# Nanobody variants against an Enterococcus phage head closure protein

An aspartate stands out at this site, a charged residue set between a valine and a tyrosine on a strand that all three CDR loops of the starting nanobody reach. It belongs to the target, a phage head closure protein from Enterococcus.

Target sequence: MPLIKTSDLRERVSFVEKKTIKDDRGQPKTTEVEVATVWASIKEQMFKDKVATVGTVLEGTISFIIRYKQDFDINTNMKVKWNNETYEIVDYSKGVFGQDFTVISARLV

Starting nanobody: QLQLVESGGGLVQAGGSMRLSCAASRNITHYYTGWHRQAPGKQRELVAKIGNHLTRYADSVKGRFTISRDNTKNTVYLQMNSLKVEDTAVYYCAAHDFATLSWYWGQGTQVTVSS

The predicted pose of the binder on its target:
């Protein structure tokens, strides 16, 4: 069955993005702005699978699963905030599991 | 359960080229897919990996190997050019599920580079 249900989305996560804006003197300033806060399911690696990722870009990655239908467009320049931690997006796949969900692979910063 | 089947291995002269293929039993868009290799007496090591927005190579193969993926055919390819004797190994197709974080492995295909 491995299907995920909307009722499994029990965690709140925030997506943030760096934007360059101008300060009150017209000078460029990079700031982090919240794009969205959404419900998610979070999956962590089992120990046996962690060993296979040591020394690779996938070490320390976790999975965020959100609804496919969202008011924002995810991209790899965004970061995910959860549990007072920040995760950078390594990859994602939109419209999985019958086009109901987006799965996001992210690594603790 | 995802199944991975490698093909394309064999014997090749140093300096030659070879292309490996890996057929997956289902859609692979929510997997990191790629190749690892294991030479006799050595630990299995990453060769190349490809996702939707990610491509990575081991330093020892950069510039010589190219990984690619055709999601409509559920197939991953490894083009190996300028082969060296030290590239001799069993090459394994691997997939890492974004959603469950589980790993899946093929049975391997032998690549032998003769001098």
């Amino acid at each position: 069955m491995p299907l995920i249900k909307t009722s499994d989305l029990r965690e709140r996560v925030s997506f943030v993005e760096k934007k360059t804006i101008k300060d009150d003197r017209g000078q460029p300033k990079t700031t982090e702005v919240e794009v969205a806060t959404v419900w998610a399911s979070i999956k962590e690696q089992m120990f046996k699978d962690k060993v296979a990722t040591v020394g690779t870009v996938l070490e320390g990655t976790i999975s965020f699963i959100i609804r496919y239908k969202q008011d924002f467009d995810i991209n790899t320049n965004m970061k995910v905030k959860w549990n007072n931690e920040t995760y950078e997006i390594v990859d994602y796949s939109k419209g999985v599991f019958g086009q109901d969900f987006t799965v996001i692979s992210a690594r603790l910063v | 359960q995802l199944q991975l089947v490698e093909s394309g291995g064999g014997l090749v002269q140093a300096g030659g080229s070879m292309r490996l293929s890996c057929a997956a039993s289902r859609n692979i868009t929510h997997y990191y897919t790629g190749w690892h290799r294991q030479a006799p007496g050595k630990q299995r090591e990453l060769v190349a990996k490809i996702g939707n927005h990610l491509t990575r190579y081991a330093d020892s193969v950069k510039g010589r190997f190219t990984i690619s993926r055709d999601n409509t055919k559920n197939t991953v390819y490894l083009q190996m050019n300028s082969l060296k004797v030290e590239d001799t190994a069993v090459y394994y197709c691997a997939a890492h599920d974004f959603a469950t974080l589980s790993w899946y492995w093929g049975q391997g295909t032998q690549v032998t580079v003769s001098s």

Structures and outcomes alike are computed rather than measured, with each effect taken from a comparison of predicted interfaces. Numbering is sequential along each chain and follows no antibody scheme. Each variant is made from the incumbent, the best design so far, and judged against it.

## CDR2 and CDR3 across the target's strands and loops

The first variant changes binder Arg56 to Leu in CDR2, where the arginine rests on target Val57. The model suggests that this edit probably improves binding, and it is carried forward. Leu56 touches target Val57 and Leu58, and binder Leu54 also reaches Val57, while binder His96 and Trp103 let go of Leu58. An uncharged, aliphatic side chain likely suits this greasy loop better.

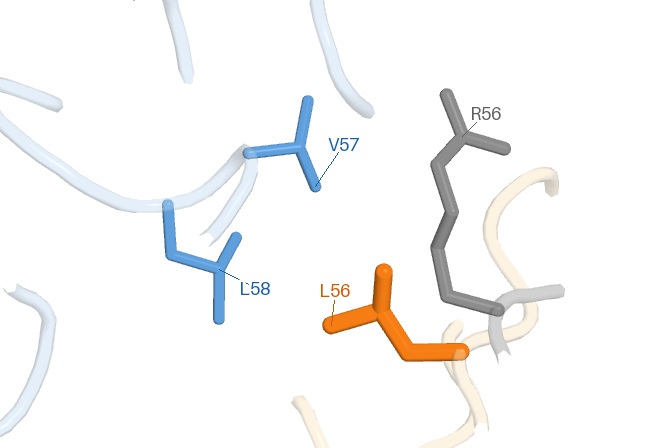
Binder Arg56 to Leu, with the old side chain in gray, the new one in orange, and target Val57 and Leu58 in blue. In every panel, a dashed line is a polar contact in that particular model; a bond that most other predictions lack is treated as absent in the text.

Binder Ala99 to Leu enlarges a CDR3 residue that lies against target Phe97 and Val103. The edit is a predicted loss for binding. Leucine keeps those partners and adds target Leu3, Ile4, Lys43 and Ile65, so the extra contact may reflect crowding more than a good fit.

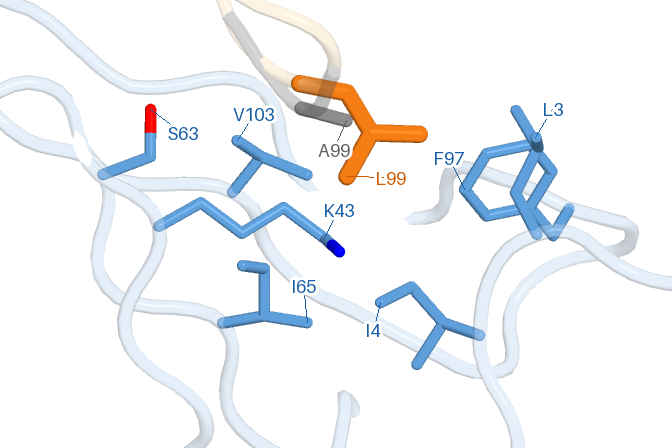
Binder Ala99 to Leu among target Leu3, Ile4, Lys43, Ile65, Phe97 and Val103.

Binder Asn52 to His alters a CDR2 residue that hydrogen-bonds through its backbone to target Asp91 and through its side chain to the backbone of target Tyr92. As long as this edit is included, the binder is expected to fall far below the incumbent. The model cannot place this variant reliably. The ring may be too bulky to sit so close to the strand.

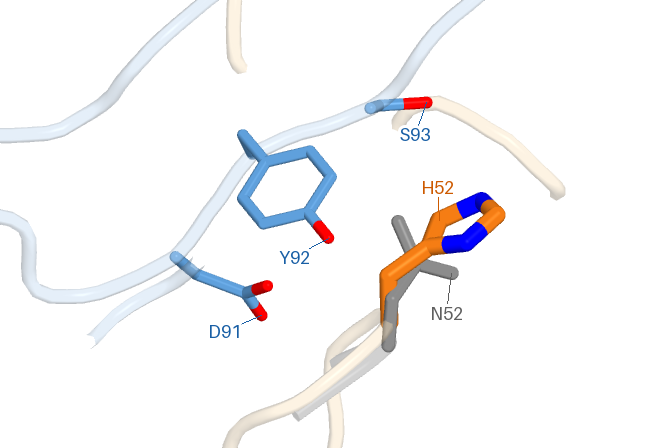
Binder Asn52 to His beside target Asp91, Tyr92 and Ser93.

In CDR3, binder Thr100 to Tyr replaces a residue that only grazes target Lys43. By prediction, it probably makes no difference to binding, and threonine stays. Tyrosine lies against target Leu3, Lys43 and Phe97, but the contacts do not explain why this added surface earns nothing.

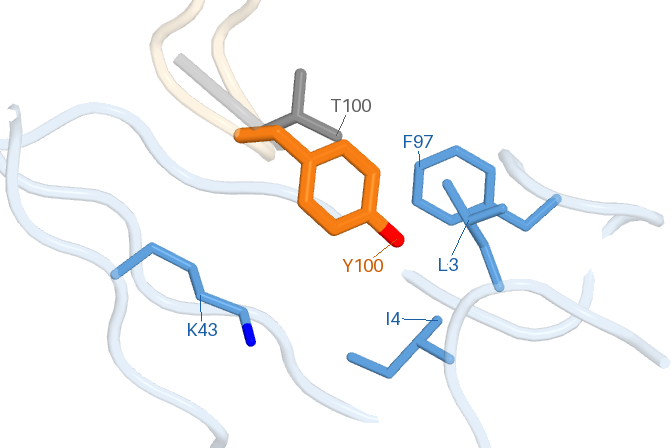
Binder Thr100 to Tyr near target Leu3, Ile4, Lys43 and Phe97.

Binder Asn52 to Val removes the amide that bonds to the backbone of target Tyr92. This is a computed loss for binding. Valine preserves the main-chain hydrogen bond to target Asp91 but has no polar group to offer Tyr92, which likely accounts for the cost.

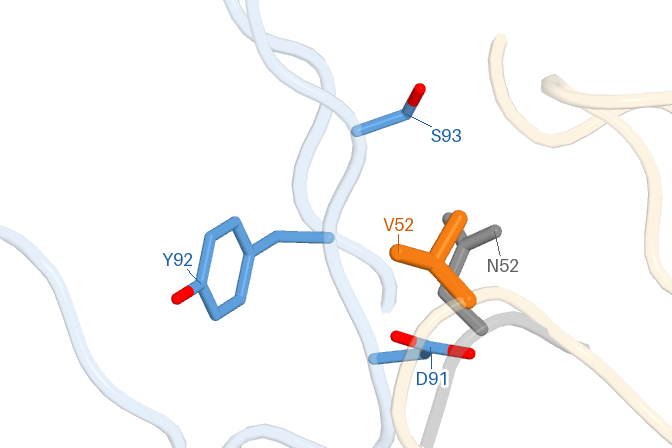
Binder Asn52 to Val beside target Asp91, Tyr92 and Ser93.

Binder Thr100 to Ile trades a hydroxyl for more hydrocarbon at the fringe of target Lys43. With this edit in place, the binder is predicted to underperform the incumbent. Isoleucine still only brushes Lys43, so it may add branched bulk with no packing to pay for it.

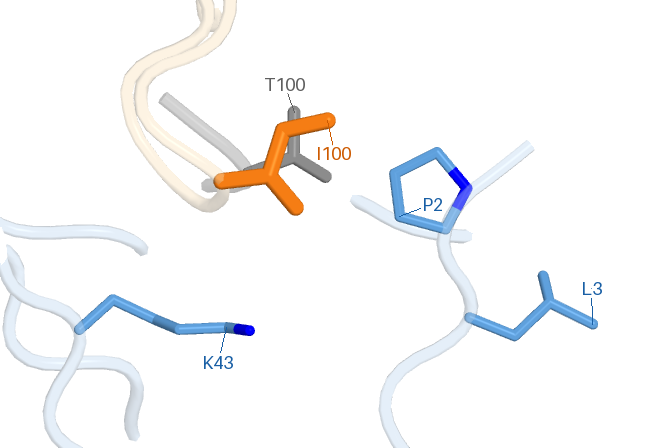
Binder Thr100 to Ile near target Pro2, Leu3 and Lys43.

Binder Ala99 to Arg puts a long, charged side chain where alanine meets target Phe97 and Val103. In the model, this probably impairs binding severely. No trustworthy arrangement of the complex emerges. A confined, largely nonpolar space would plausibly resist both the length and the charge.

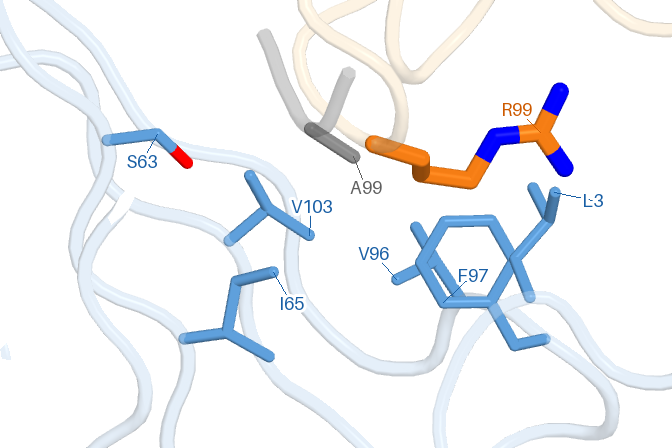
Binder Ala99 to Arg, laid onto the incumbent's pose, with target Ile65, Phe97 and Val103.

Binder Leu101 to Thr shortens a CDR3 side chain that leans on target Lys43, Glu44, Gln45 and Ser63. The edit is a modelled loss for binding. Threonine gives up Ser63, keeps the others and hydrogen-bonds to the Glu44 backbone, while binder Phe98 picks up target Ser105. The new bond apparently does not make up for leucine's larger nonpolar surface.

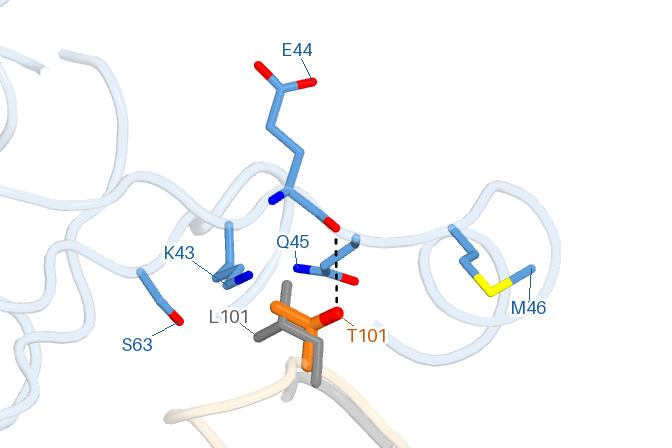
Binder Leu101 to Thr beside target Lys43, Glu44, Gln45 and Ser63.

Binder Thr100 to Gly removes the side chain that skims target Lys43. As long as it carries this edit, the binder is expected to outbind the incumbent, so Gly100 joins Leu56. Glycine itself scarcely meets target Met46, but contacts shift elsewhere. Binder His30 bonds to target Ser93 as binder Thr29 loses its backbone bond there. Binder Leu54 gains packing against target Asp91 and binder Asp97 against target Phe97, while binder Tyr32 loses packing with target Leu58 and Ser105. Glycine's backbone freedom may let CDR3 settle more comfortably.

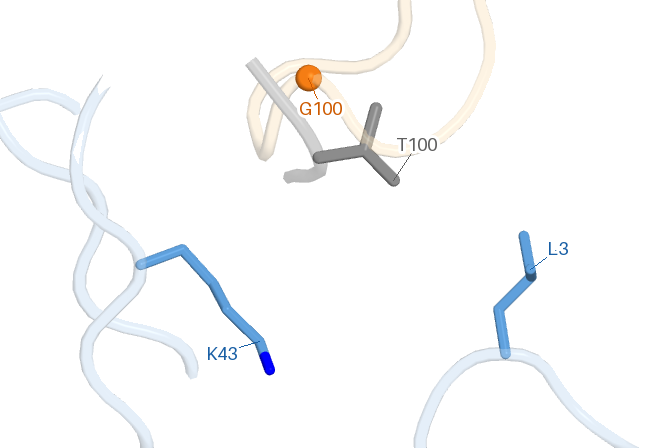
Binder Thr100 to Gly near target Leu3 and Lys43.

## CDR1 and the CDR3 tip

In CDR1, binder His30 to Gln replaces a ring that hydrogen-bonds to target Ser93 and touches target Val96. The prediction is that this probably leaves binding unchanged, and histidine stays. Glutamine keeps Val96 and bonds to the backbone of target Gly95. Binder Thr29 regains its backbone bond to Ser93, and binder Trp103 leaves target Asp49. The exchanges seem to balance.

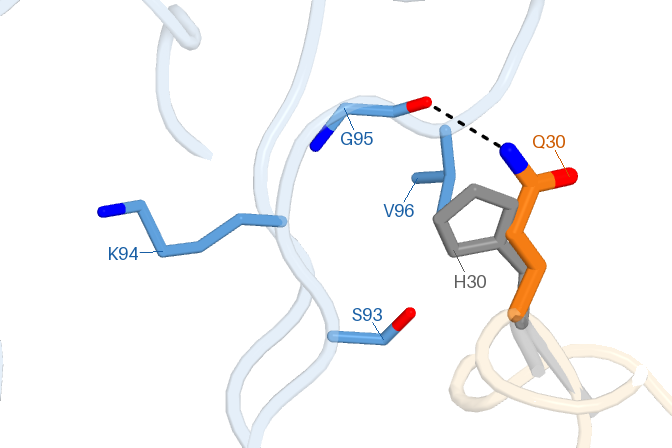
Binder His30 to Gln along target Ser93, Lys94, Gly95 and Val96.

Binder Ala99 to Val adds a branch to a residue that now rests on target Ile65. The edit is computed to be binding-neutral and is not kept. Valine touches target Lys43, Ile65 and Val103, and binder Leu54 gains target Val90, but binder Asp97 and Leu101 lose target Phe97 and Ile4, respectively. The space seems to admit valine, though not the longer leucine or arginine.

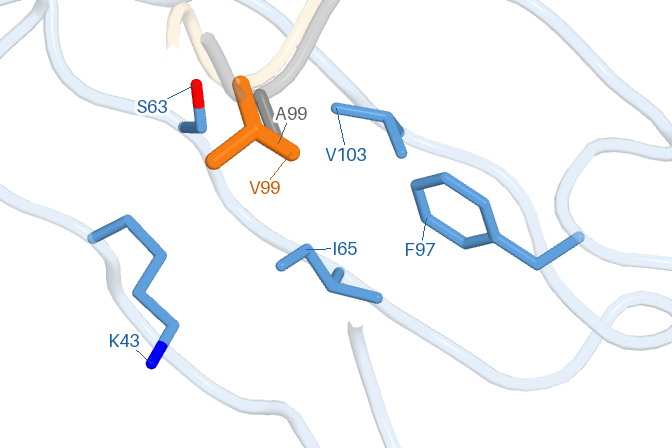
Binder Ala99 to Val among target Lys43, Ile65, Phe97 and Val103.

Binder Gly100 to Leu restores a side chain where glycine lightly brushes target Met46. With this edit included, the binder is predicted to trail the incumbent by a wide margin. Leucine reaches target Leu3. Binder Thr29 takes over from His30 in bonding to target Ser93, binder Tyr32 regains target Leu58, and binder Leu54 loses its packing and backbone bond with target Asp91. Leucine likely undoes the seating that glycine allows.

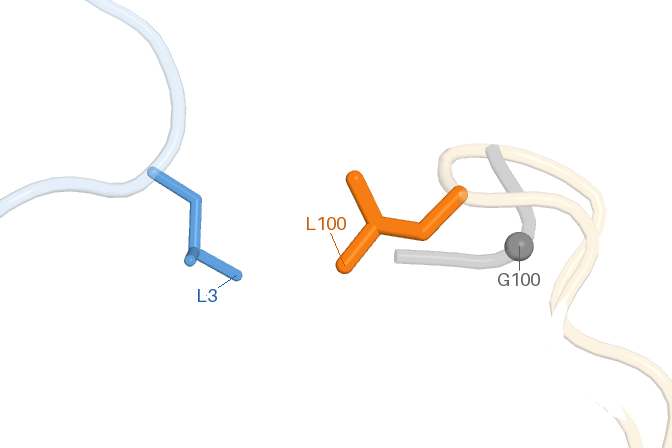
Binder Gly100 to Leu beside target Leu3.

## Along the target's Asp91 strand

Binder Leu54 to Phe changes a CDR2 residue that sits against target Val57, Leu58 and Asp91, with a backbone hydrogen bond to the aspartate. According to the model, this probably impairs binding. The ring keeps the packing and adds target Val90, while binder His53 gains packing with Asp91 and binder Thr29 a backbone bond to target Ser93. However, position 54 no longer bonds to Asp91, perhaps because the ring pushes its backbone away.

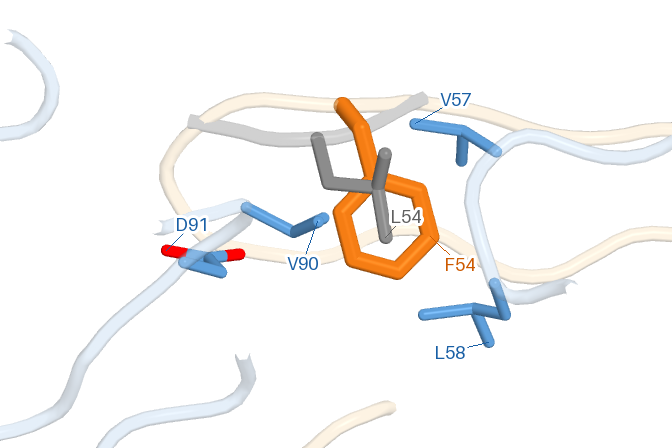
Binder Leu54 to Phe among target Val57, Leu58, Val90 and Asp91.

In CDR3, binder Asp97 to Phe replaces an acid lying against the target's Phe97. The edit is predicted to be binding-neutral, and aspartate stays. The new ring touches target Val96 and Phe97. Binder His30 gains target Gly95 and binder Tyr32 gains target Leu58, while binder Leu101 loses target Ile4. Why the added contacts bring no benefit is unclear.

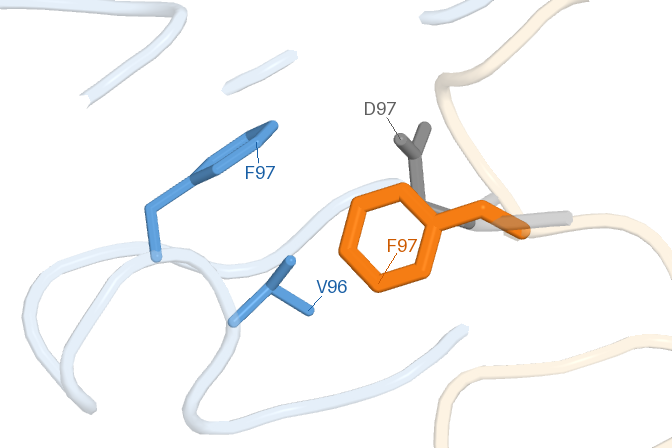
Binder Asp97 to Phe beside target Val96 and Phe97.

Binder His30 to Asn puts a smaller polar group where histidine engages target Ser93 and Val96. As long as this edit is included, the binder is expected to track the incumbent closely, and it is not adopted. Asparagine reproduces the hydrogen bond and the packing, though binder Trp103 leaves target Asp49. The ring itself appears dispensable.

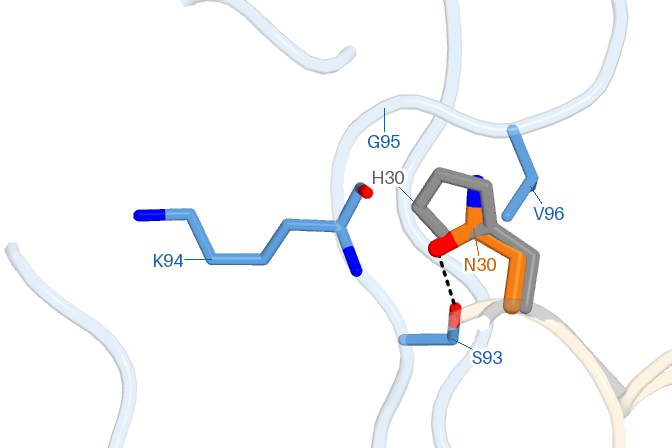
Binder His30 to Asn along target Ser93, Lys94, Gly95 and Val96.

Binder Gly51 to Tyr adds a large ring in CDR2, where glycine makes only glancing contact with target Asp91. The computed result is that it probably impairs binding greatly. The model finds no convincing placement, leaving no contacts to read. Tyrosine may distort the neighbouring binder residues that hydrogen-bond to the strand.

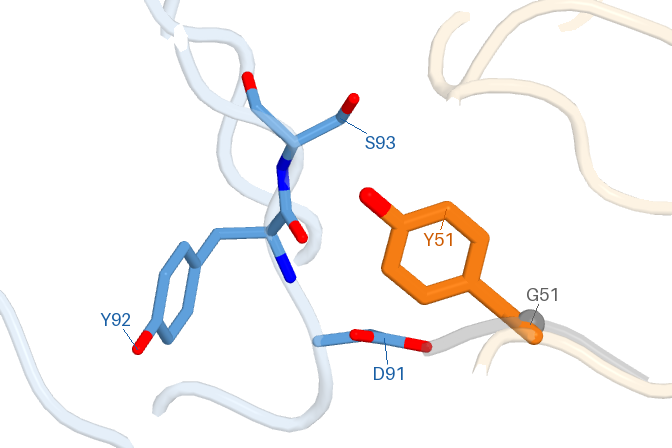
Binder Gly51 to Tyr, laid onto the incumbent's pose, with target Asp91, Tyr92 and Ser93.

## The CDR3 stem and the target's Phe47 loop

Binder Trp103 to Leu trims a large aromatic residue that rests on target Asp49. The edit is a predicted gain for binding and is carried forward. Leucine nestles among target Phe47, Asp49 and Ala52. Binder Lys49 now bonds to the backbone of target Ala52 and binder His30 to that of target Gly95, and binder Tyr32 regains target Leu58. Binder Leu56, Asp97 and Leu101 lose target Leu58, Phe97 and Ile4, respectively. The smaller side chain likely fits this loop more closely.

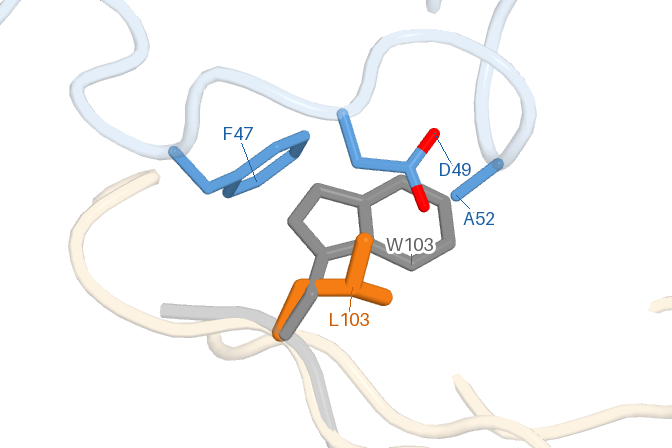
Binder Trp103 to Leu, with the earlier binder laid onto the variant's pose, beside target Phe47, Asp49 and Ala52.

Binder Tyr104 to Ile changes a residue with no consistent partner on the target. With this edit, the binder is predicted to stay level with the incumbent, so tyrosine remains. Isoleucine finds no lasting contact either, which probably explains the indifference.

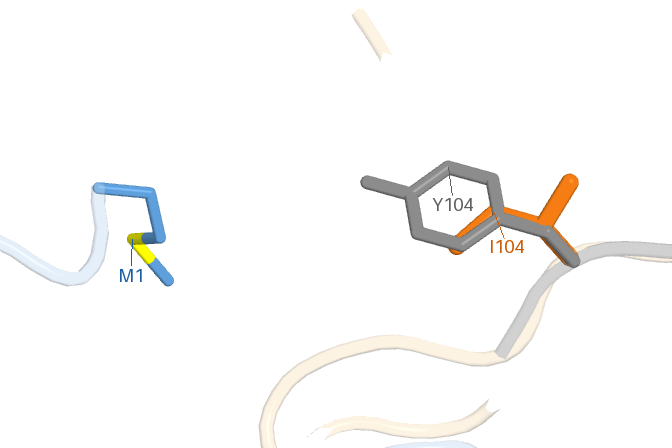
Binder Tyr104 to Ile, shown with target Met1.

Binder Ser102 to Arg lengthens a side chain that just skirts target Phe47. In the model it probably makes no difference to binding, and serine stays. Arginine meets Phe47 just as faintly, suggesting that its extra length points into solvent.

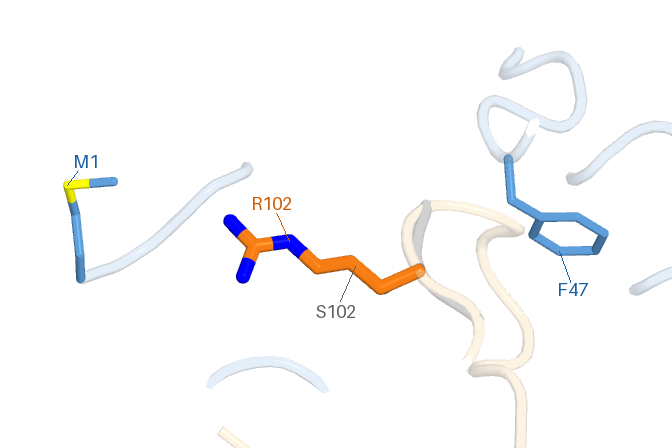
Binder Ser102 to Arg near target Met1 and Phe47.

## The whole interface

The best design combines Arg56 to Leu, Thr100 to Gly and Trp103 to Leu. It is predicted to bind far better than the start, and its interface is modelled with confidence.

Final nanobody: QLQLVESGGGLVQAGGSMRLSCAASRNITHYYTGWHRQAPGKQRELVAKIGNHLTLYADSVKGRFTISRDNTKNTVYLQMNSLKVEDTAVYYCAAHDFAGLSLYWGQGTQVTVSS

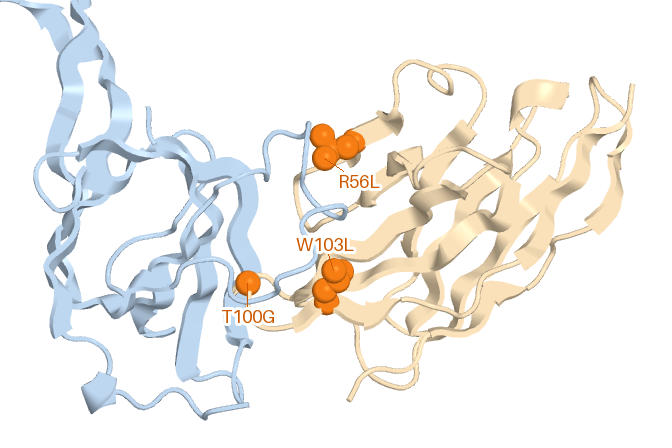
The final complex, with the target in pale blue, the binder in pale orange and the side chains that differ from the start as orange spheres.

The predictions favor a binder that lays CDR2 closely along the target's Asp91 strand. Binder Asn52, His53 and Leu54 all bond to that aspartate through their backbones, and the Asn52 amide also engages target Tyr92 and Ser93. This stretch does best with glycine at 51, asparagine at 52, and leucines at 54 and 56 against the hydrophobic loop around target Val57. Binder Tyr32 and Phe98 cover the strands and bond to target Ser105 and Ser63, respectively, though no variant tests them or His53.

In CDR3, the predictions favor alanine or valine at 99, leucine at 101 and 103, and glycine at 100, whose backbone bonds to that of target Met46 in the final model. Binder position 30 accepts histidine, glutamine or asparagine, and positions 97, 102 and 104 tolerate the replacements tried. The predictions disfavor rings at binder positions 51, 52 and 54, valine at 52, long side chains at 99, bulky aliphatic ones at 100, and threonine at 101. Across this site, they reward a close backbone fit more reliably than added side-chain contact.